User: The target is a PqqA binding protein from Acetobacteraceae, possibly a single domain of it: MTPLTEQDSPGFTRGYRLQHDKVRDQWLIQAPERALIADPIAAIVLQLLDGKRSVASIIDELCSRFDAPRETIAHDVMALLSGLIEKRVLRL

The starting binder is an antibody Fv: VH: QVQLQQPGTDLVKPGASVKLSCKASGYDFTMFIMHWVKQRPGQGLEWIGNIRPRKGTTNQNEKFKNKATLTVDKSSSTAYMHLSSLTSEDSAVYYCAIYDPDTAYWGQGTTLTVSS VL: DIVMTQSQKFMSTSVGDRVSVTCKASQNVHSLLAWYQQKPGQSPKALIYSANIRSSGVPDRFTGSGSGTDFTLTISDVQSEDLTEYFCEQSKNGVSTFGGGTKLEIK

A model of the two together, with the target as the first chain:
């Protein structure tokens, strides 16, 4: 598997989407036959995915808001997205 | 609930200095970059700069580098902007703001009047 | 420095109409573009971030589009409370600049 790069533009695999359950104040990844709970930080990143935005652009957006070093934000975003690509929740 | 509290008004004389405050509540003060924005009466928004609360590092609009000094006090969750050598051009509303992933939170603004 | 231009300072519209407010960046800002609404005497309120993502609590009639240098805020089914001022903001490289604003007025 080719490693994810910041120039890639991942999106949700067909049948997956992000949804907010306002009753429980939870973010869910809706899958074809189940729903997965997304932690609050992951939900922030996942809201920016549209298959067109590069990972670099997502990292830069977060850097403009969070007080954290870019390398820390990039590491965490890349780890999250790579893991979801491996699980086929996201695709390149 | 996120709030940024600013004093409503401040009246100062030309040539003086002022220290404007922005007290944050409802979130981890050190999590987000704090921004400062100027708006003169009837005019648009002008970005002054921002400050990273953890280390106090600043990024400022070149226009304001000799006018504004940004600081924070983490123990009181308060950001400060020191404006020096005030003139009538400094009469404006000054906002603090943070950009949460879902939205932006703005203070209500401090109306600074520099009067002769 | 990146200059943000809102070429229409004033636009006339009517309740129920569709109106589009434009914003042009002097350089590629990718999708690092936000839209704000400001009513007289109030602080700005966020409408759109990342060019096309609606901020929490913002009605569906507000949509953002564009990328790179050309951006549009579209208001469908204009309401009377929408007749106020709109600003774009770019935030590339941790430096922000705002457009000059576009005021929507009743026709």
């Amino acid at each position: 598997m080719t490693p994810l790069t910041e120039q890639d533009s991942p999106g949700f695999t067909r049948g997956y989407r992000l949804q907010h359950d306002k009753v429980r104040d939870q973010w869910l990844i809706q899958a074809p036959e189940r729903a997965l709970i997304a932690d609050p930080i992951a939900a922030i990143v996942l809201q920016l995915l549209d298959g067109k935005r590069s990972v670099a652009s997502i990292i830069d957006e977060l850097c403009s808001r969070f007080d954290a070093p870019r390398e820390t934000i990039a590491h965490d975003v890349m780890a999250l997205l790579s893991g979801l690509i491996e699980k086929r929740v996201l695709r390149l | 609930q996120v709030q940024l509290q600013q004093p409503g008004t401040d009246l100062v004389k030309p040539g003086a200095s002022v220290k404007l405050s922005c007290k944050a509540s409802g979130y981890d003060f050190t999590m987000f970059i704090m921004h400062w924005v100027k708006q003169r009466p009837g005019q648009g928004l002008e970005w002054i700069g921002n400050i990273r609360p953890r280390k106090g590092t600043t990024n400022q609009n070149e226009k304001f580098k000799n006018k504004a000094t940004l600081t924070v006090d983490k123990s009181s969750s308060t950001a400060y902007m020191h404006l020096s050598s005030l003139t009538s051009e400094d009469s404006a509303v000054y906002y603090c703001a943070i950009y949460d992933p879902d939205t932006a939170y703005w203070g209500q603004g401090t109306t600074l009047t520099v009067s002769s | 420095d990146i200059v943000m231009t809102q070429s229409q300072k004033f636009m006339s519209t009517s309740v129920g109409d569709r109106v589009s407010v434009t914003c042009k960046a002097s350089q590629n800002v990718h999708s690092l573009l936000a839209w704000y609404q400001q009513k007289p005497g109030q602080s700005p309120k966020a409408l759109i971030y990342s060019a096309n993502i609606r901020s929490s609590g913002v009605p569906d009639r507000f949509t953002g589009s564009g990328s790179g240098t050309d951006f549009t805020l579209t208001i469908s089914d204009v309401q009377s409370e929408d007749l106020t001022e709109y600003f774009c903001e770019q935030s590339k490289n941790g430096v922000s600049t705002f457009g000059g604003g576009t005021k929507l007025e009743i026709k």

Where does it sit on the target?

Model: It covers a largely charged patch of helices and loops. The heavy chain (HC) meets target R65, F66 and D67, while the light chain (LC) reaches target R53, E61 and R65. All structures and binding outcomes here are computed predictions, not measurements. Numbering is sequential along each chain, and binder residues carry an HC or LC label.

User: With the starting design as the reference, HC Y99E: keep or toss?

Model: Toss; predicted binding worsens. HC Y99, in CDR-H3, lies against target R65, whereas the glutamate cannot be placed reliably. An acid might seem a natural partner for arginine, but the broad aromatic surface probably serves better here.

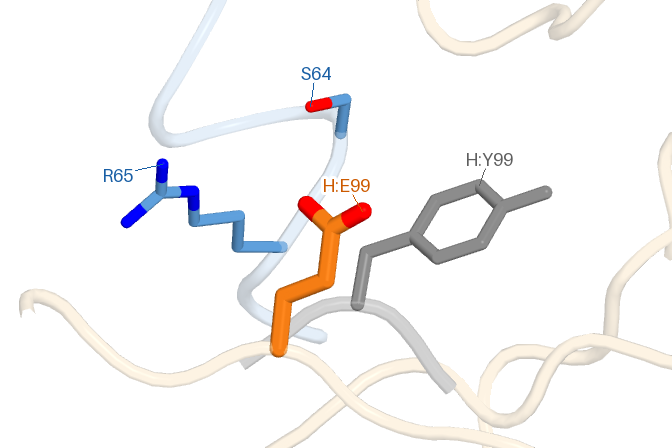
HC Y99E near target S64 and R65, with the old side chain gray, the new one orange and target residues blue. Throughout, dashed lines are the polar contacts of just the one model drawn; the description keeps to bonds found in a majority of the models.

User: Is the HC M31R + LC N52R candidate a better binder than the reference?

Model: No, they are predicted to be on par, so neither mutation is kept. In CDR-H1, HC R31 preserves methionine's contact with target F66 and its backbone hydrogen bond to target D67. In CDR-L2, LC R52 replaces a hydrogen bond to target R53 with a nearby like charge. That looks unfavorable, but the two effects cannot be separated.

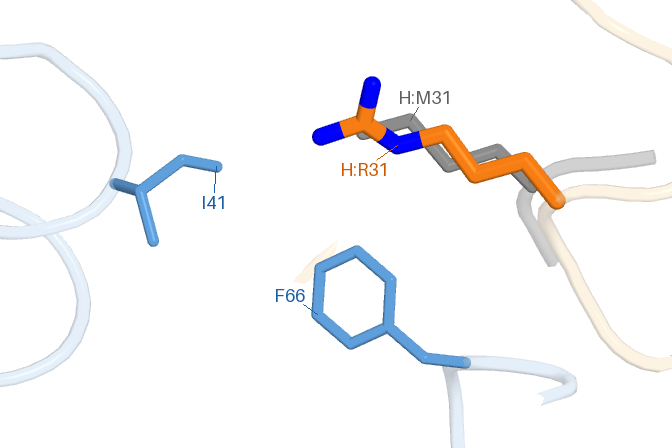
HC M31R beside target I41 and F66.

User: Is binding diminished in LC H30N+L32M?

Model: No, it is predicted to be enhanced, and this candidate becomes the reference. Both mutations lie in CDR-L1. Neither residue at LC 30 contacts the target steadily, while LC M32 extends leucine's packing on target E61 to D60 as well. LC S31 loses its hydrogen bond to target R53. Methionine's flexible reach may help, though neither mutation can take the credit alone.

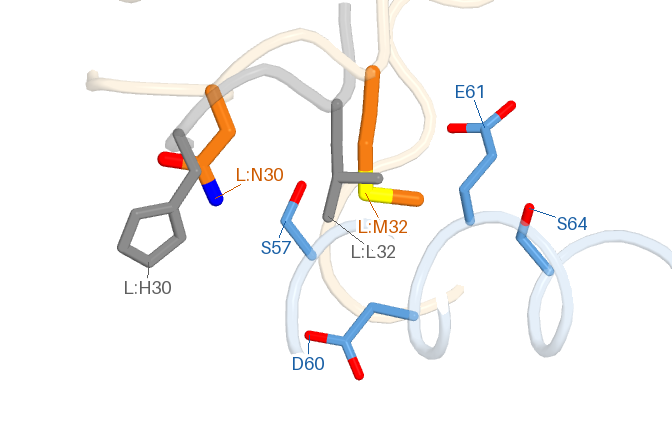
LC H30N+L32M with target S57, D60, E61 and S64.

User: Label LC M32H as gain, loss or neutral for binding.

Model: A predicted loss, so methionine stays. Histidine still rests against target D60 and E61 and even adds a hydrogen bond to the latter. The contacts do not explain the decline.

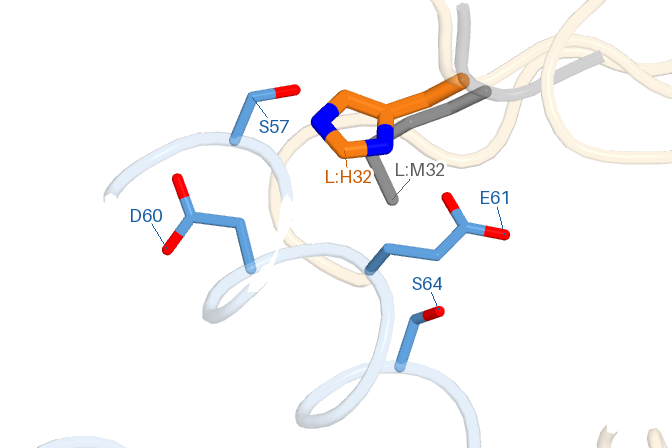
LC M32H with target S57, D60, E61 and S64.

User: Suppose someone swaps in HC F32V. Is that an upgrade?

Model: No, a predicted downgrade. HC F32, in CDR-H1, packs against target F66. The smaller valine only grazes target R65 and D67, and neighboring HC M31 also loses its contact with target F66. The ring seems to hold this hydrophobic cluster together, and it stays.

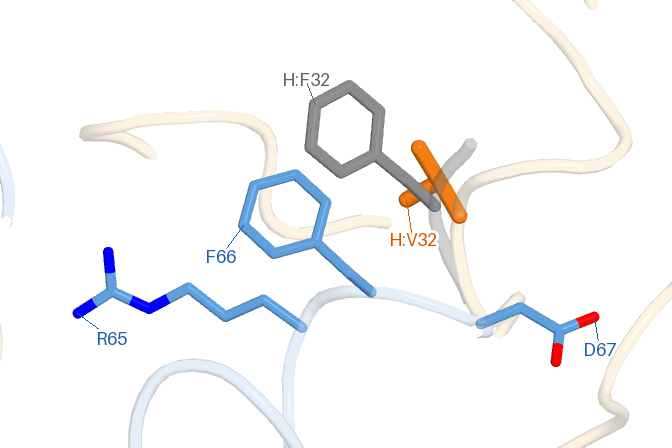
HC F32V beside target R65, F66 and D67.

User: LC S31Y: keep or toss, binding-wise?

Model: Keep; predicted binding improves, making this the reference. The CDR-L1 serine hardly reaches target R53, whereas tyrosine lies against it. An aromatic ring offers arginine a broad surface, which plausibly accounts for the gain.

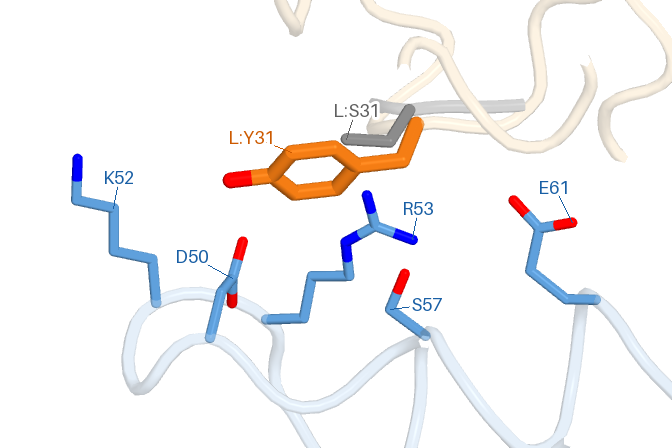
LC S31Y among target D50, K52, R53, S57 and E61.

User: Does HC R52K make a better binder than the reference?

Model: No, the two are modelled as on par, and arginine stays. HC R52, in CDR-H2, both packs against target D67 and forms a salt bridge with it. Lysine retains only the packing, suggesting that the bridge is dispensable when a long, positive side chain remains.

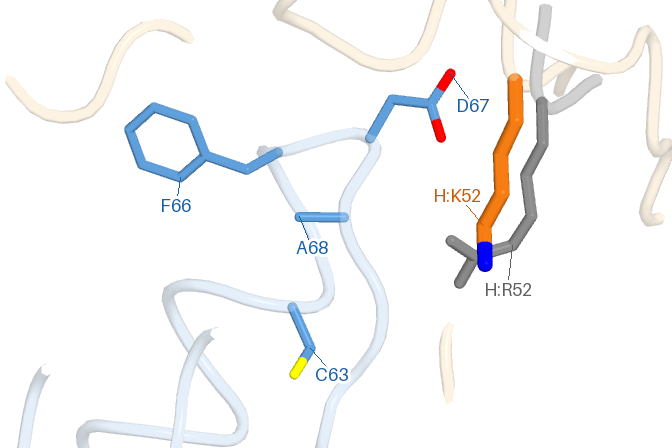
HC R52K near target C63, F66, D67 and A68.

User: Is binding diminished with HC I33F?

Model: Yes, greatly diminished in the prediction, so it is dropped. HC I33, in CDR-H1, nestles against target R65, F66 and D67, with a backbone-to-backbone hydrogen bond to R65. Phenylalanine shifts the contacts to target S64, R65 and F66 and loses that bond. Its bulk probably disturbs the close fit of the two backbones.

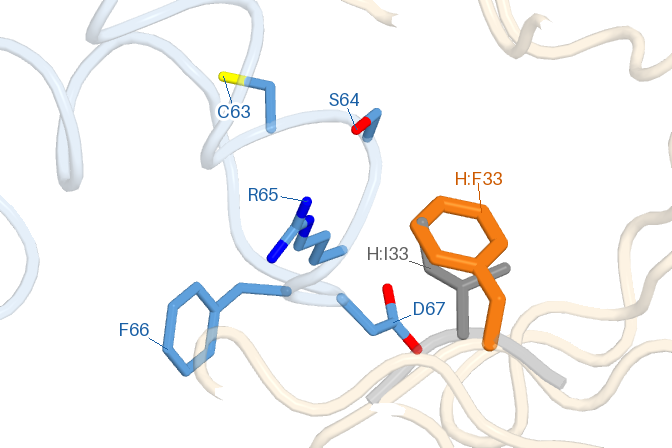
HC I33F against target residues C63 through D67.

User: Is HC R54I a gain, a loss or neutral?

Model: Neutral, as predicted by the models, leaving the reference unchanged. At this CDR-H2 position, isoleucine keeps the packing and the hydrogen bond from its own backbone to target D67. Arginine's additional bond to that residue's backbone disappears, apparently at little cost.

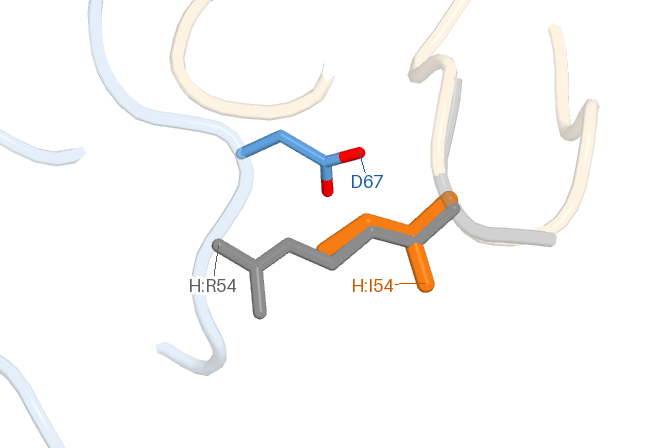
HC R54I beside target D67.

User: Would swapping in HC I33L be an upgrade?

Model: No, a computed downgrade, so isoleucine stays. Leucine preserves the backbone bond to target R65 and the contacts with target F66 and D67, but no longer packs against R65. Since the two side chains are isomers, this position seems to select for shape as well as size.

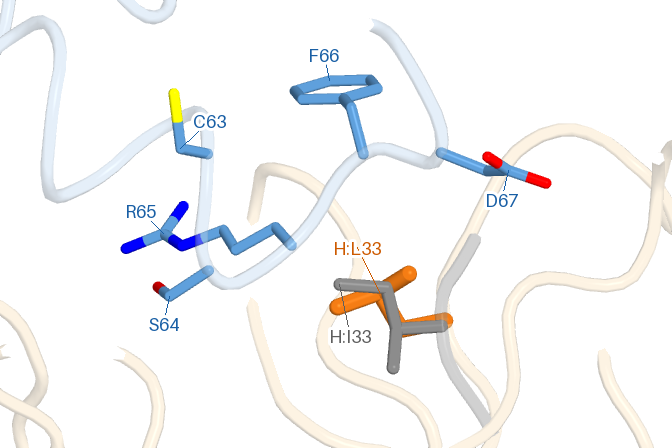
HC I33L against target residues C63 through D67.

User: HC P53L: keep or toss?

Model: Toss; predicted binding worsens sharply. The CDR-H2 proline rests on target D67. Leucine exchanges that contact for a backbone hydrogen bond to the same residue, while HC I33 loses its backbone bond to target R65. Proline's rigidity may set a loop shape that neighboring contacts depend on.

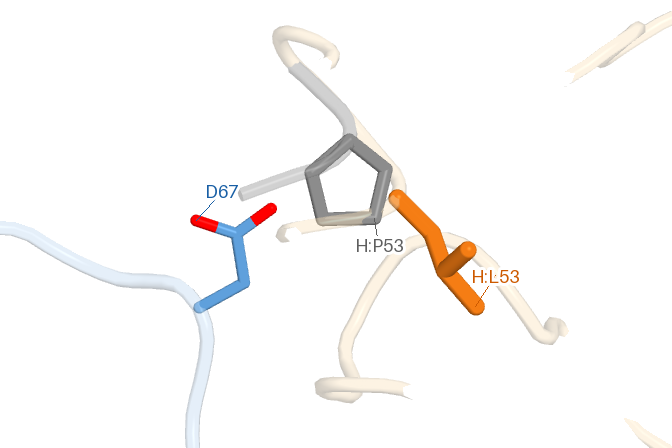
HC P53L beside target D67.

User: Is the HC R52N version a better binder than the reference?

Model: No, it is predicted to be far poorer and is discarded. Arginine packs and pairs with target D67, whereas asparagine's placement is uncertain. Given that lysine is tolerated, the position probably needs length, positive charge or both.

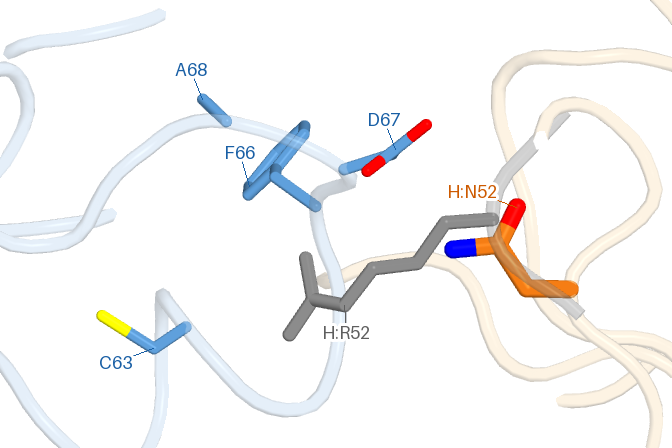
HC R52N near target C63, F66, D67 and A68.

User: Does HC D100G diminish binding?

Model: No, predicted binding is enhanced, and this becomes the reference. The CDR-H3 aspartate has a backbone hydrogen bond to target R65 in the starting design, but by this stage only brushes it, as does glycine. With the mutation, HC P101 loses its backbone bond to target R65 and its packing on target F66. These contacts do not explain the gain; greater loop freedom or removal of a poorly paired charge might.

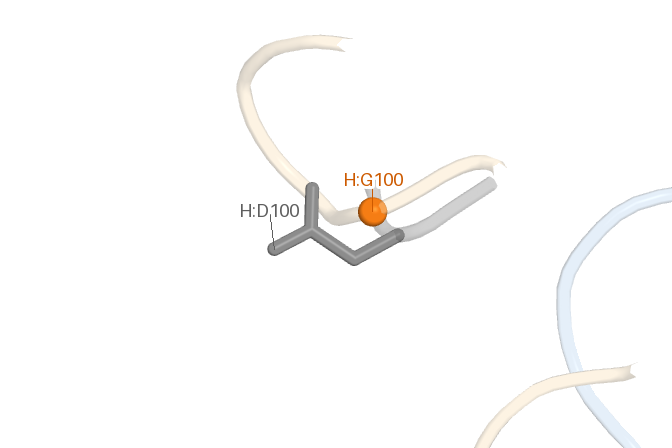
HC D100G, with no target residue close enough to be drawn.

User: How would you label HC P101L: gain, loss or neutral?

Model: Neutral in the prediction, so proline stays. This CDR-H3 proline contacts target I44, and leucine reaches both I44 and F66. LC I53 also gains packing against target L48. The added hydrophobic contact brings no evident benefit.

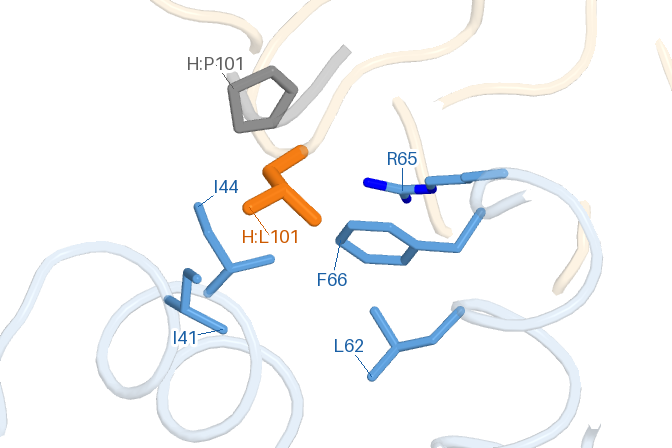
HC P101L among target I41, I44, L62, R65 and F66.

User: Suppose LC M32L+I53V goes in. Is that an upgrade?

Model: No, it is expected to be more of a wash, and neither is kept. LC M32 at this point rests on target D60, while leucine rests on target E61, perhaps an even trade. At LC 53, in CDR-L2, isoleucine and valine both merely skim target Q47 and L48.

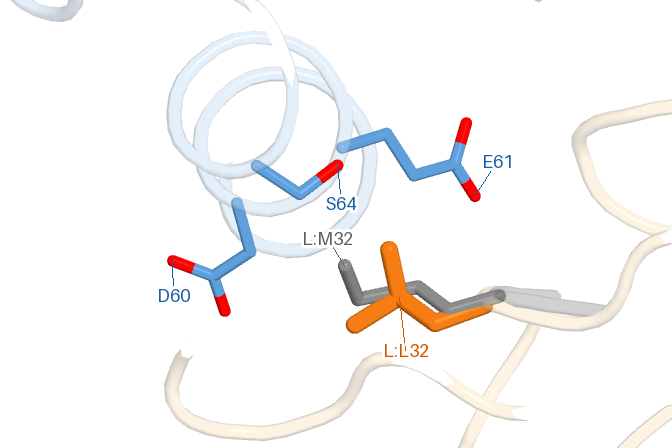
LC M32L near target D60, E61 and S64.

User: HC F32L + LC Y31I: keep or toss?

Model: Toss; predicted binding is much worse. HC L32 still meets target F66 and LC I31 still meets target R53, but both positions lose an aromatic ring. Flat surfaces may suit these partners better, in line with the earlier single mutations, although the loss cannot be assigned to either position.

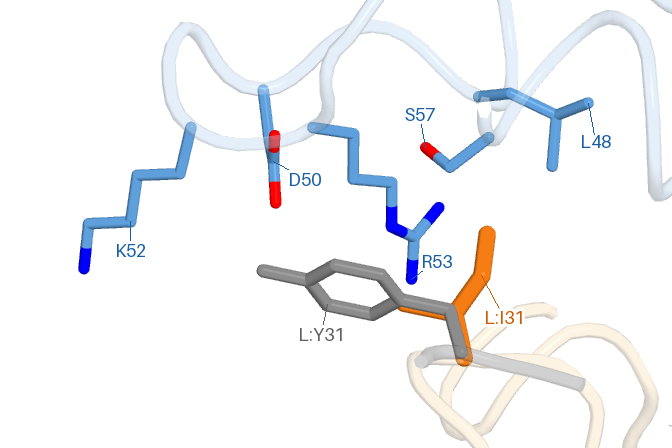
LC Y31I among target L48, D50, K52, R53 and S57.

User: Is LC S91T a better binder than the reference?

Model: No, they are predicted to be level, and serine stays. Both side chains at this CDR-L3 position make only glancing contact with target S64, so the extra methyl group probably has little to act on.

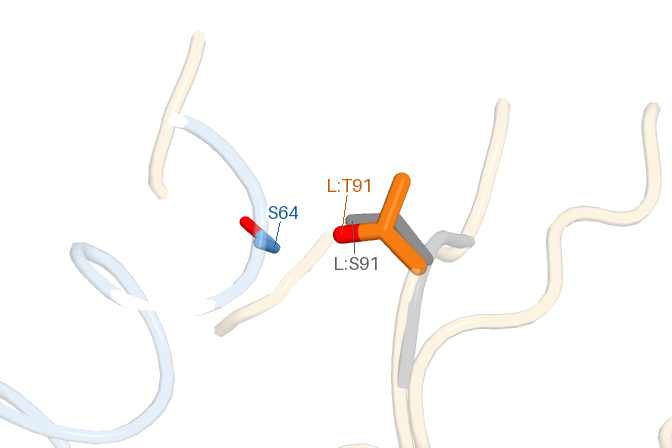
LC S91T beside target S64.

User: Is binding diminished by HC R52K in the current reference?

Model: No, predicted binding is about the same, and arginine is retained. As before, lysine keeps the packing against target D67 without the salt bridge, so the tolerance persists with HC G100 present.

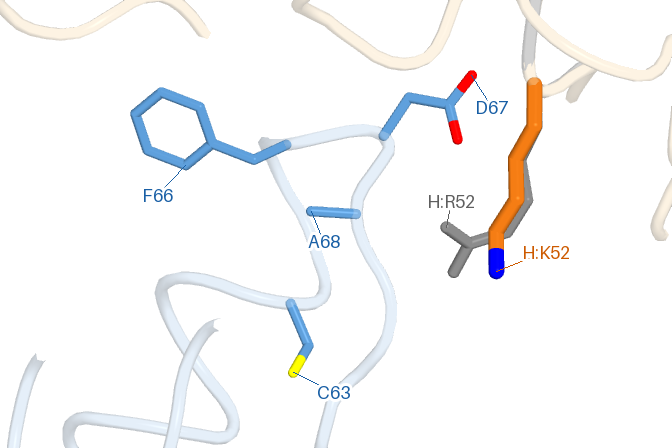
HC R52K with target C63, F66, D67 and A68.

User: Which design is best overall?

Model: The one carrying HC D100G + LC H30N+S31Y+L32M. It is predicted to bind far better than the start, and its interface is modelled with confidence. Its sequence is: VH: QVQLQQPGTDLVKPGASVKLSCKASGYDFTMFIMHWVKQRPGQGLEWIGNIRPRKGTTNQNEKFKNKATLTVDKSSSTAYMHLSSLTSEDSAVYYCAIYGPDTAYWGQGTTLTVSS VL: DIVMTQSQKFMSTSVGDRVSVTCKASQNVNYMLAWYQQKPGQSPKALIYSANIRSSGVPDRFTGSGSGTDFTLTISDVQSEDLTEYFCEQSKNGVSTFGGGTKLEIK

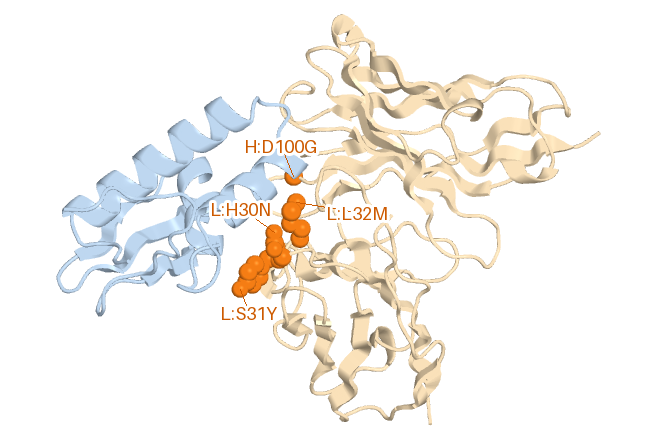
The whole final complex, with the target pale blue, the binder pale orange and side chains that differ from the start as orange spheres.

User: What does this target want from a binder?

Model: The predictions favor a close heavy-chain fit around target R65, F66 and D67. That means phenylalanine at HC 32 against target F66, tyrosine at HC 99 against target R65, and isoleucine at HC 33 with its backbone bond intact. Beside target D67, they favor proline at HC 53 and a long, positive side chain at HC 52. Glycine is preferred to aspartate at HC 100, while HC 54 and HC 101 tolerate the hydrophobic replacements tried.

On the light chain, they favor tyrosine at LC 31 against target R53, and methionine over histidine at LC 32 near target D60 and E61, where leucine also appears acceptable. LC Y49, S50 and N52 supply further contacts to target R53, E61 and R65.

The predictions argue against removing the interface's aromatic rings, enlarging or reshaping HC I33, putting leucine in place of HC P53, or making HC 52 short and neutral. An extra hydrogen bond or hydrophobic contact is not enough by itself to improve predicted binding.